Designing a minibinder for a YCII-related protein

Our target is a YCII-related domain-containing protein from Alphaproteobacteria.

The target sequence, which may be one domain of the protein: MPRYMALFVGSPEAFALSGWDKLDDGARKEREIQGMKAWGDWHEQNKSKAADEGGPLGKTKRVDSKGVSDISNNVAGYMIVEADSHDAAAQLFLNHPHFAIFPGDAVEIMPCNPIPRLEDIQ

The starting binder, a helical protein of 87 residues: SPKMTLEKLAEFLLFGLLMWQSMFGPDGPSALQKMVEEALGITPEELEELLDEAMQDRAAAEELRQKIVEMFRRHPDIYEDLSRRMS

Co-folded model of the target and the binder:
Amino acid sequence: MPRYMALFVGSPEAFALSGWDKLDDGARKEREIQGMKAWGDWHEQNKSKAADEGGPLGKTKRVDSKGVSDISNNVAGYMIVEADSHDAAAQLFLNHPHFAIFPGDAVEIMPCNPIPRLEDIQ
Amino acid sequence: SPKMTLEKLAEFLLFGLLMWQSMFGPDGPSALQKMVEEALGITPEELEELLDEAMQDRAAAEELRQKIVEMFRRHPDIYEDLSRRMS
Repeated sequence: MPRYMALFVGSPEAFALSGWDKLDDGARKEREIQGMKAWGDWHEQNKSKAADEGGPLGKTKRVDSKGVSDISNNVAGYMIVEADSHDAAAQLFLNHPHFAIFPGDAVEIMPCNPIPRLEDIQ
Repeated sequence: SPKMTLEKLAEFLLFGLLMWQSMFGPDGPSALQKMVEEALGITPEELEELLDEAMQDRAAAEELRQKIVEMFRRHPDIYEDLSRRMS
């Protein structure tokens, strides 16, 4: 079954638009508990489709023509799902707690295309 | 309804703390991180370091999970409140 990478991304714009900084501590606590429960429920409903359940991503090292450096990027977590199509994979994440409850930006979904094998090239 | 065990709730809370740290870093205010800081008697900088270590090392993650389990034993009001809200 086809595999799709899902990246949980944030952005400073999405965080600012959420109004998270304007909530008081009680409201944040309610949102965080609500979000944690909703994410757990989403995971239980969808774990049979997970080829890799993924998780949070740590600090980023960049390697380029200038060597190794420490950078920030907007990718905070990942998972890999199996679905019948790219659109079907994307639809799994509609209203996901990452951006619907927590002040995340989006989930970005792309195919994990295998490298063609010699026997598959005719 | 069945109450979540201390071990299971600690797993959920650790996952939530790690996802928050990864997604929003130290600049995003989190009420759950603040609660853990106060209950463990540590600074925000100390919790950030523990979470960074837990992301990089499975033994550090297990150690932090055990600290959260012990936190729940010492603060049963926190455990009862979270367990009720998560069910």

The site on the target has a hydrophobic part, including Trp39, Pro56, Ala76, Phe102 and Pro103, beside a helix that mixes the charged Lys29, Glu30 and Glu32 with the nonpolar Ile33 and Met36. Every structure and binding outcome here is computed, and none is measured. Each variant is made from the current lead, the best design so far, and compared with it. From here on, residues belong to the binder unless I assign them to the target.

1. We begin with proline in place of Leu13 and histidine in place of Leu32. Leu13 grazes target Met36, while Leu32 packs against target Glu32 and Met36. Predicted affinity declines sharply, and we keep the starting design. The model cannot place this binder with confidence. Proline may disrupt the first helix, though the histidine could also contribute.

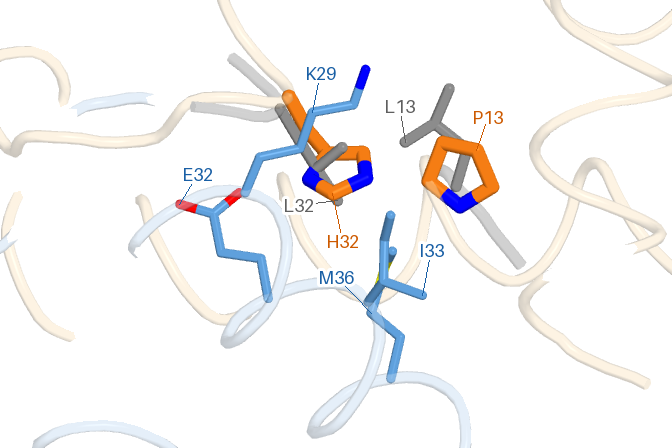
Proline in place of Leu13 and histidine in place of Leu32 near target Lys29, Glu32, Ile33 and Met36, with old side chains gray, new ones orange and target residues blue. The close-ups each come from a single predicted structure, whose polar contacts are dashed; the description keeps to bonds found in a majority of the models.

2. Next is lysine in place of Met86, which rests on target Met36 and Lys37. This binder is predicted to be looser than the current lead, and we set it aside. Lys86 finds no lasting contact, and Arg85 loses its salt bridge to target Glu30. A positive charge probably sits poorly against a methionine and another lysine.

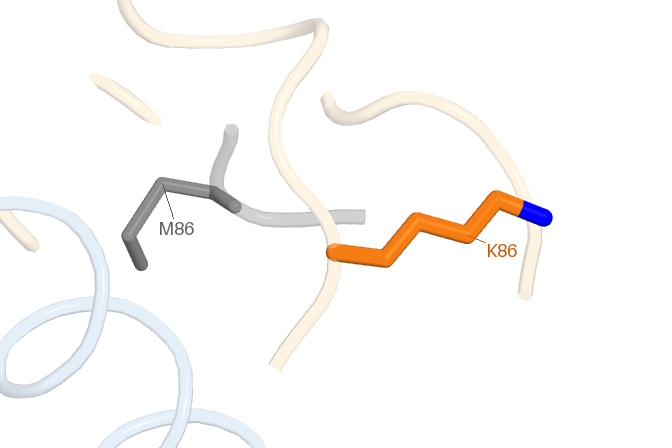
Lysine in place of Met86, with the old binder overlaid on the new pose and no target residue near enough to draw.

3. Now take tryptophan in place of Pro29, a loop residue that packs on target Trp20 and Arg28 and hydrogen-bonds through its backbone to that tryptophan. Binding is predicted to be neither tighter nor looser, so the lead stays. Trp29 keeps the hydrogen bond and lies against target Phe15, Asp21 and Arg28. Leu18 and Ser22 lose some packing, which may cancel any gain.

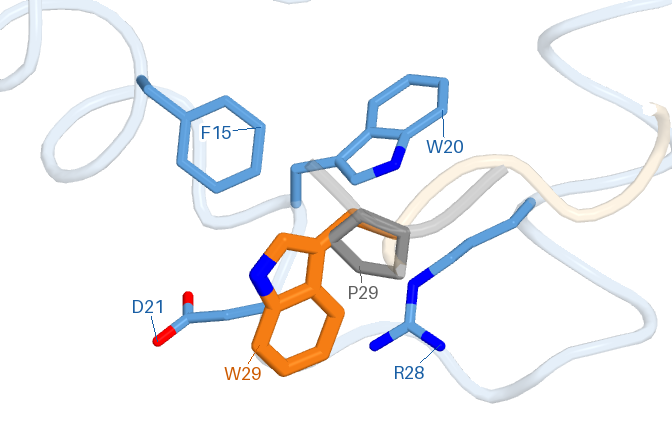
Tryptophan in place of Pro29, with target Phe15, Trp20, Asp21 and Arg28.

4. Here we have glutamate in place of Asp52, which forms a salt bridge with target Lys59. Predicted recognition of the target is about equal to that of the current lead, which we retain. Glu52 leans on the lysine without forming the bridge, suggesting that this ion pair contributes little.

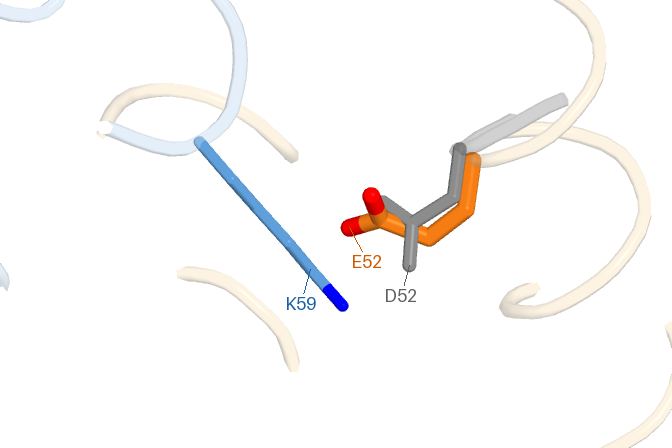
Glutamate in place of Asp52, with target Lys59.

5. This variant has only histidine in place of Leu32, the residue packed against target Glu32 and Met36. On the prediction, I'd call it a loss for binding, and we drop it. Yet His32 touches target Lys29, Glu32, Ile33 and Met36 and adds a hydrogen bond to the glutamate. Partly burying a polar ring may cost more than those contacts return. The milder decline here suggests that proline added to the damage in the first variant.

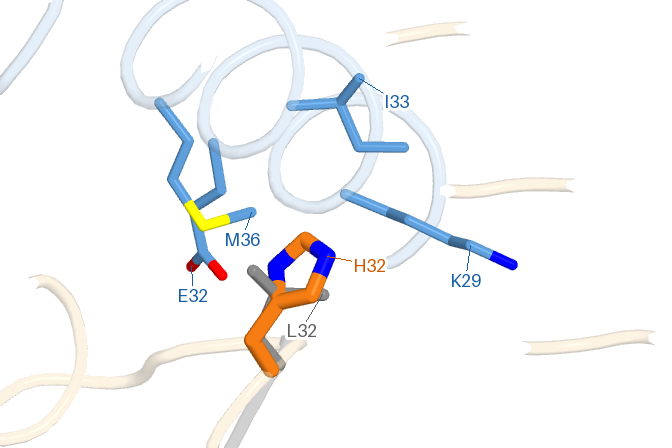
Histidine in place of Leu32, with target Lys29, Glu32, Ile33 and Met36.

6. We put phenylalanine in place of Ser30, asparagine in place of Asp52 and methionine in place of Ser87. Ser30 hydrogen-bonds to target Glu32, Asp52 pairs with target Lys59, and Ser87 brushes target Lys37. The computation leaves binding essentially unchanged, and none is adopted. Phe30 trades the hydrogen bond for packing on the glutamate, while Asn52 and Met87 only skim their partners. Neither polar interaction appears essential.

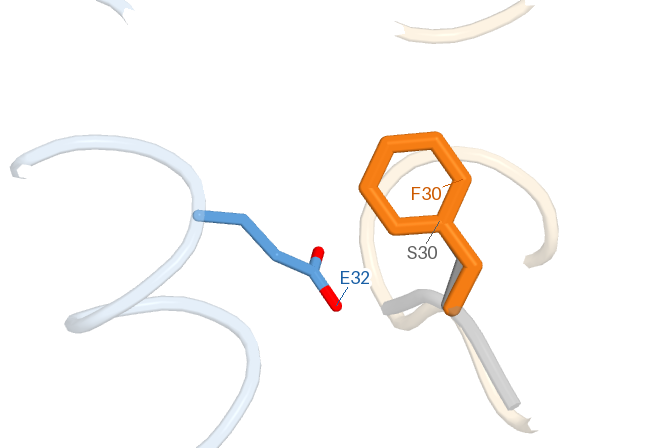
Phenylalanine in place of Ser30, with target Glu32.

7. Consider glutamate in place of Met35, a second-helix residue with no persistent target contact. Predicted affinity improves, and this becomes the current lead. Glu35 forms a salt bridge with target Lys29, while Leu32 gains packing on that lysine and Met55 on target Pro56 and Leu57. The likely benefit is that an idle side chain now complements a nearby charge.

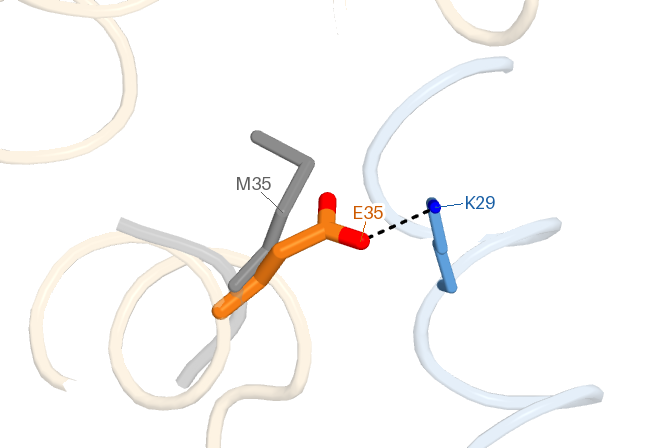
Glutamate in place of Met35, with target Lys29.

8. Next come isoleucine in place of Phe24 and tyrosine in place of Arg85. Phe24 packs on target Phe15 and Pro103; Arg85 pairs with target Glu30 and rests on target Ile33. The modelled binder is looser than the current lead, so neither is kept. Ile24 retains both partners, and Tyr85 keeps the packing without the salt bridge. Isoleucine may fit less well than a flat ring, but the two effects cannot be separated.

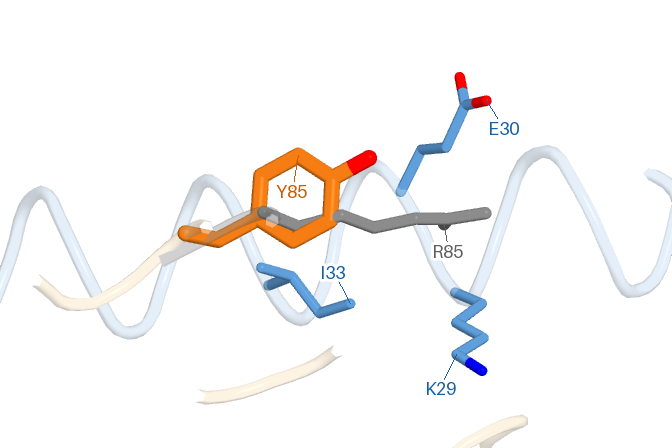
Tyrosine in place of Arg85, with target Lys29, Glu30 and Ile33.

9. We try isoleucine in place of Met19 and glutamine in place of Ala31. Met19 lies on target Trp39 and Pro56, and Ala31 sits against target Asp25, Arg28 and Lys29. Together they are predicted to make a looser binder, and the lead stands. Ile19 no longer reaches the proline, and Gln31 loses the arginine. Position 31 may be too snug for glutamine, although either substitution could be responsible.

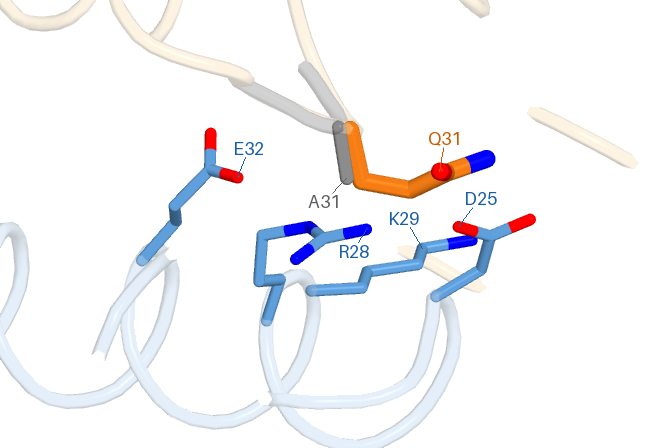
Glutamine in place of Ala31, with target Asp25, Arg28, Lys29 and Glu32.

10. Now we have alanine in place of Pro29 and proline in place of Glu35. The old residues engage target Trp20 and Arg28, and target Lys29, respectively. Predicted recognition is far poorer than in the current lead, and we discard both. Neither new residue holds a contact, and Leu32 and Lys34 lose their polar links to target Glu32 and Asp25. Proline may distort the second helix, displacing this whole stretch.

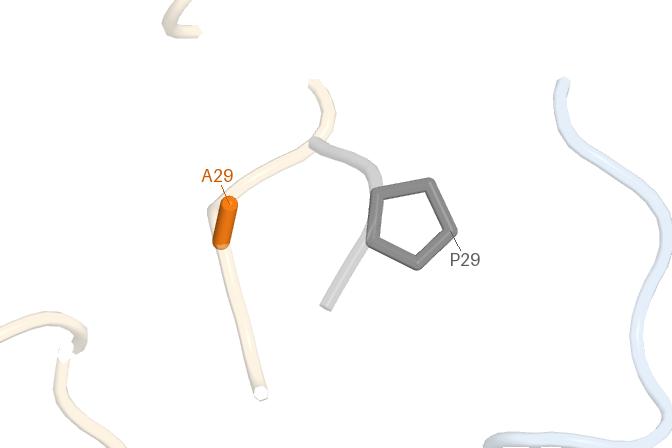
Alanine in place of Pro29, with the old binder overlaid on the new pose and no target residue within drawing range.

11. This variant has valine in place of Phe24, which touches target Phe15 and Pro103, and tyrosine in place of Arg85, which touches target Glu30 and Ile33. I'd call this a predicted setback for binding, and we leave it behind. Val24 loses the proline, and Tyr85 again lacks the salt bridge. That fits a need for a ring at position 24, but the shared tyrosine leaves the cause open.

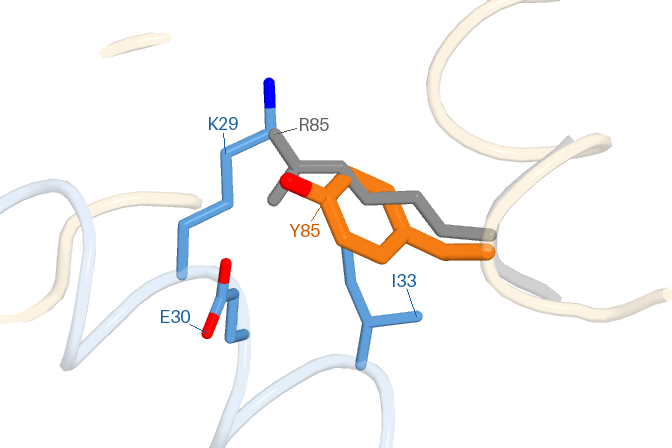
Tyrosine in place of Arg85, beside target Lys29, Glu30 and Ile33.

12. Take glycine in place of Asp27 and leucine in place of Met55. Asp27 lies in a loop with no regular target contact, and Met55 covers target Pro56, Leu57 and Gly58. The computation predicts stronger binding, and both go into the current lead. Gly27 still has no steady partner, and Leu55 touches only the proline and glycine, so contacts do not explain the gain. Glycine might ease the loop's turn, or leucine might steady its helix.

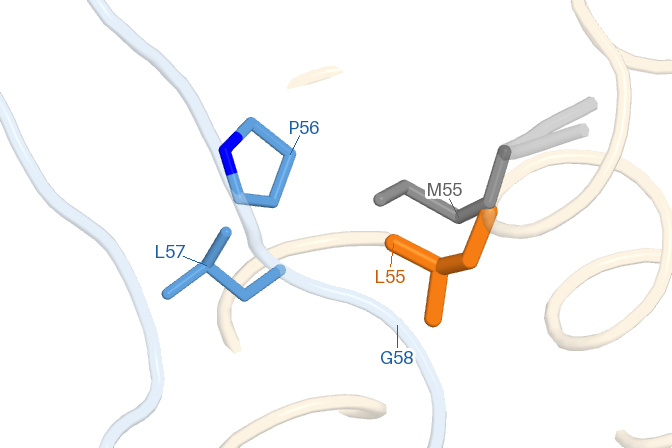
Leucine in place of Met55, with target Pro56, Leu57 and Gly58.

13. We put methionine in place of Glu35, glutamine in place of Leu82 and serine in place of Arg85. Glu35 pairs with target Lys29, Arg85 pairs with target Glu30, and both Leu82 and Arg85 cover target Ile33. Predicted affinity falls steeply, and the lead is unchanged. Both salt bridges vanish, and Gln82 only grazes the isoleucine, though Ser85 still touches it. Undoing the helpful glutamate while weakening hydrophobic cover plausibly accounts for much of the fall.

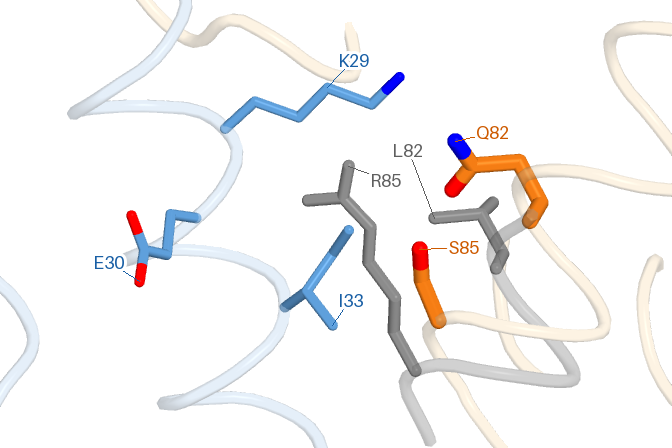
Serine in place of Arg85 and glutamine in place of Leu82, with target Lys29, Glu30 and Ile33.

14. Next are methionine in place of Phe12, aspartate in place of Ser30 and leucine in place of Ala31. Phe12 brushes target Met36, Ser30 hydrogen-bonds to target Glu32, and Ala31 nestles against target Arg28 and Lys29. This binder is expected to be looser than the current lead and goes no further. Met12 makes only glancing contacts, Asp30 loses the hydrogen bond, and Leu31 loses the arginine, as glutamine did. Crowding at position 31 and repulsion between Asp30 and the target's glutamate are both plausible.

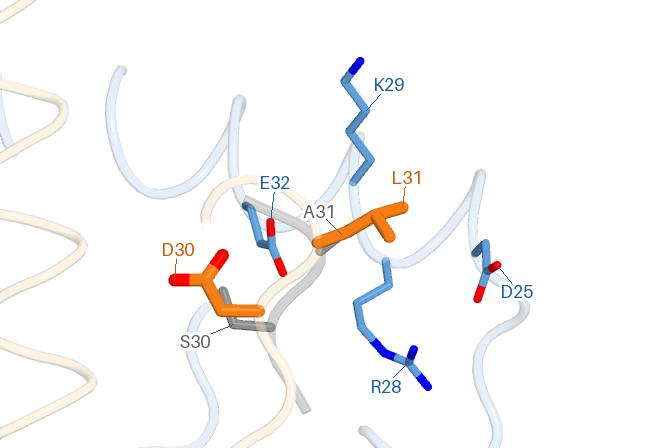
Leucine in place of Ala31 and aspartate in place of Ser30, with target Asp25, Arg28, Lys29 and Glu32.

15. Here we have arginine in place of Leu18, leucine in place of Pro29 and glutamine in place of Met86. Leu18 rests on target Pro56, Pro29 on target Trp20 and Arg28, and Met86 on target Ile33, Met36 and Lys37. These are predicted to loosen binding greatly, and none is kept. Arg18 still meets the proline, Leu29 shifts its packing from the tryptophan to target Asp21, and Gln86 merely skims the lysine. Polar side chains at two hydrophobic contacts are a likely cause, echoing the lysine at position 86.

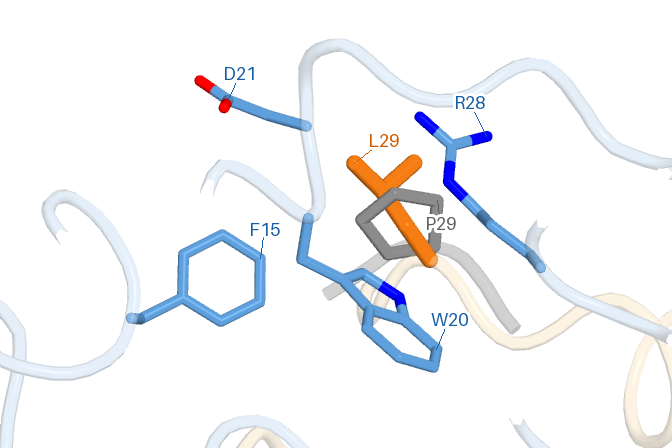
Leucine in place of Pro29, with target Phe15, Trp20, Asp21 and Arg28.

16. We try methionine in place of Phe12, phenylalanine in place of Gly16 and tyrosine in place of Phe24. Phe12 and Gly16 only brush target Met36, while Phe24 packs on target Phe15 and Pro103. Predicted recognition improves, and all three enter the current lead. Met12 settles on target Met36, and Phe16 reaches target Glu32, Met36 and Phe102. Tyr24 keeps the ring's packing and adds hydrogen bonds to the backbone of target Pro103 and Gly104. Filled space and a well-placed hydroxyl could both help, though no substitution is tested alone.

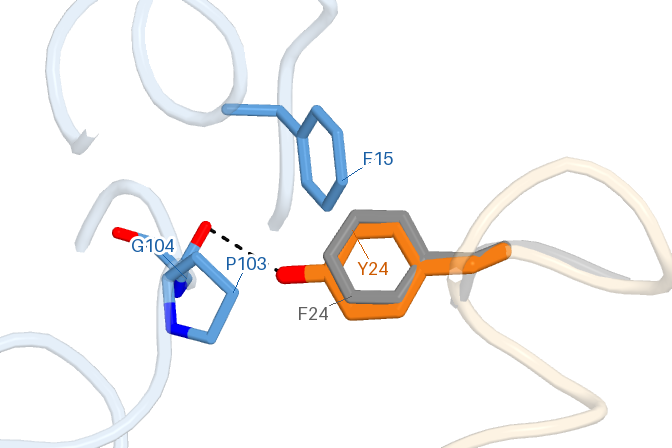
Tyrosine in place of Phe24, with target Phe15, Pro103 and Gly104.

17. Now come phenylalanine in place of Ser22 and tryptophan in place of Met86. Ser22 hydrogen-bonds to the backbone of target Leu57 and Ala76, and Met86 covers target Ile33, Met36 and Lys37. Going by the model, I'd call this a loss for binding, and we keep the lead. Trp86 retains those partners, but Phe22 loses the hydrogen bonds and makes only light contact. Packing shifts along the first helix, suggesting that the ring does not fit where serine did.

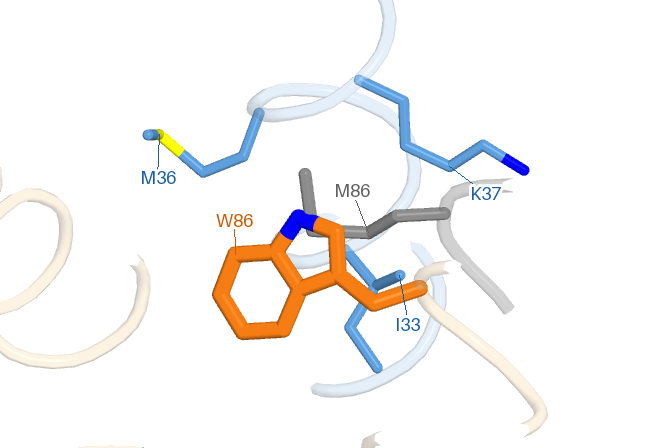
Tryptophan in place of Met86, with target Ile33, Met36 and Lys37.

18. Consider tryptophan in place of Phe15 and valine in place of Met19. Both old residues pack on target Trp39 and Pro56, and Met19 also reaches target Ala76 and Gly77. The computation predicts about the same binding, so the lead remains. Trp15 lies on target Met36 and Trp39, while Val19 keeps only the tryptophan. A larger side chain may be compensating for a smaller one a turn away.

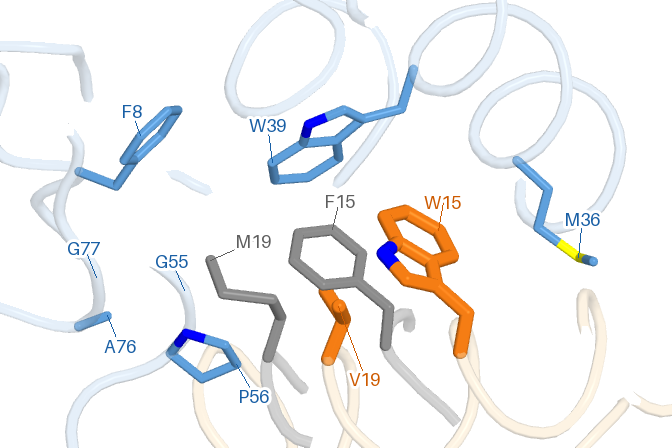
Tryptophan in place of Phe15 and valine in place of Met19, with target residues including Met36, Trp39, Pro56 and Ala76.

19. We put arginine in place of Met12, glutamate in place of Asp52 and glycine in place of Arg85. Met12 packs on target Met36, Asp52 pairs with target Lys59, and Arg85 touches target Glu30 and Ile33 while lying near the like charge of target Lys29. Predicted affinity holds steady, and none is adopted. Arg12 packs on target Gly40 and pairs with target Asp41, Glu52 only packs on its lysine, and Gly85 gives up the salt bridge but escapes the repulsion. Gains may offset losses, and Arg85 appears dispensable here, which cautions against blaming earlier declines on its loss.

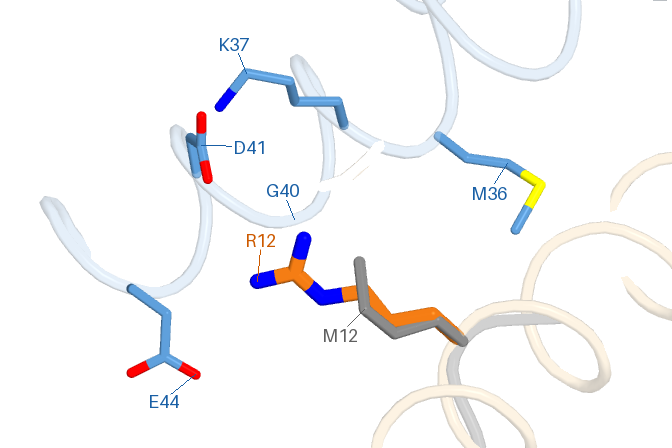
Arginine in place of Met12, with target Met36, Lys37, Gly40, Asp41 and Glu44.

The best design overall is variant 16, which carries Met12, Phe16, Tyr24, Gly27, Glu35 and Leu55. Its modelled interface is confident, and it is predicted to bind far better than the start.

Its sequence: SPKMTLEKLAEMLLFFLLMWQSMYGPGGPSALQKEVEEALGITPEELEELLDEALQDRAAAEELRQKIVEMFRRHPDIYEDLSRRMS

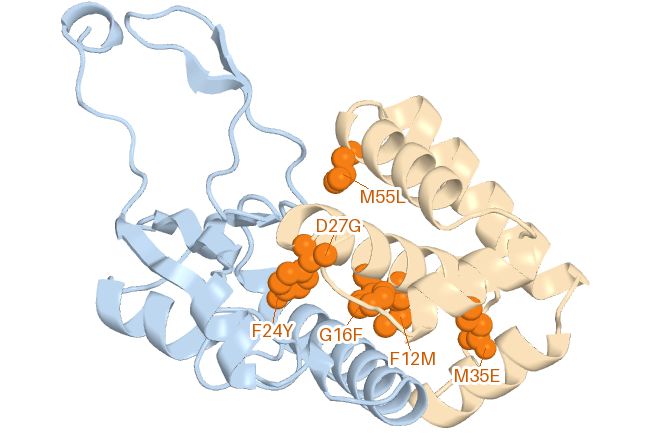
The whole final complex, with the target pale blue, the binder pale orange and side chains that differ from the start as orange spheres.

So what does this target want? The predictions favor a hydrophobic first helix, with positions 15, 18 and 19 covering target Trp39 and Pro56, and Phe16 reaching target Met36 and Phe102. Small, polar Ser22 and aromatic Tyr24 supply hydrogen bonds to the target's backbone. Further along, the predictions favor a small residue at 31, leucine at 32, glutamate at 35 facing target Lys29, and nonpolar side chains at 82 and 86 over target Ile33 and Met36. The single substitutions at 32, 35 and 86 give the clearest evidence, while most other preferences are inferred from combinations.

Positions 52 and 85 appear more forgiving, despite their salt bridges. The predictions argue against proline within the contacting helices, bulk at 22 or 31, small aliphatic residues at 24, and polar side chains where Leu32 and Met86 meet the target.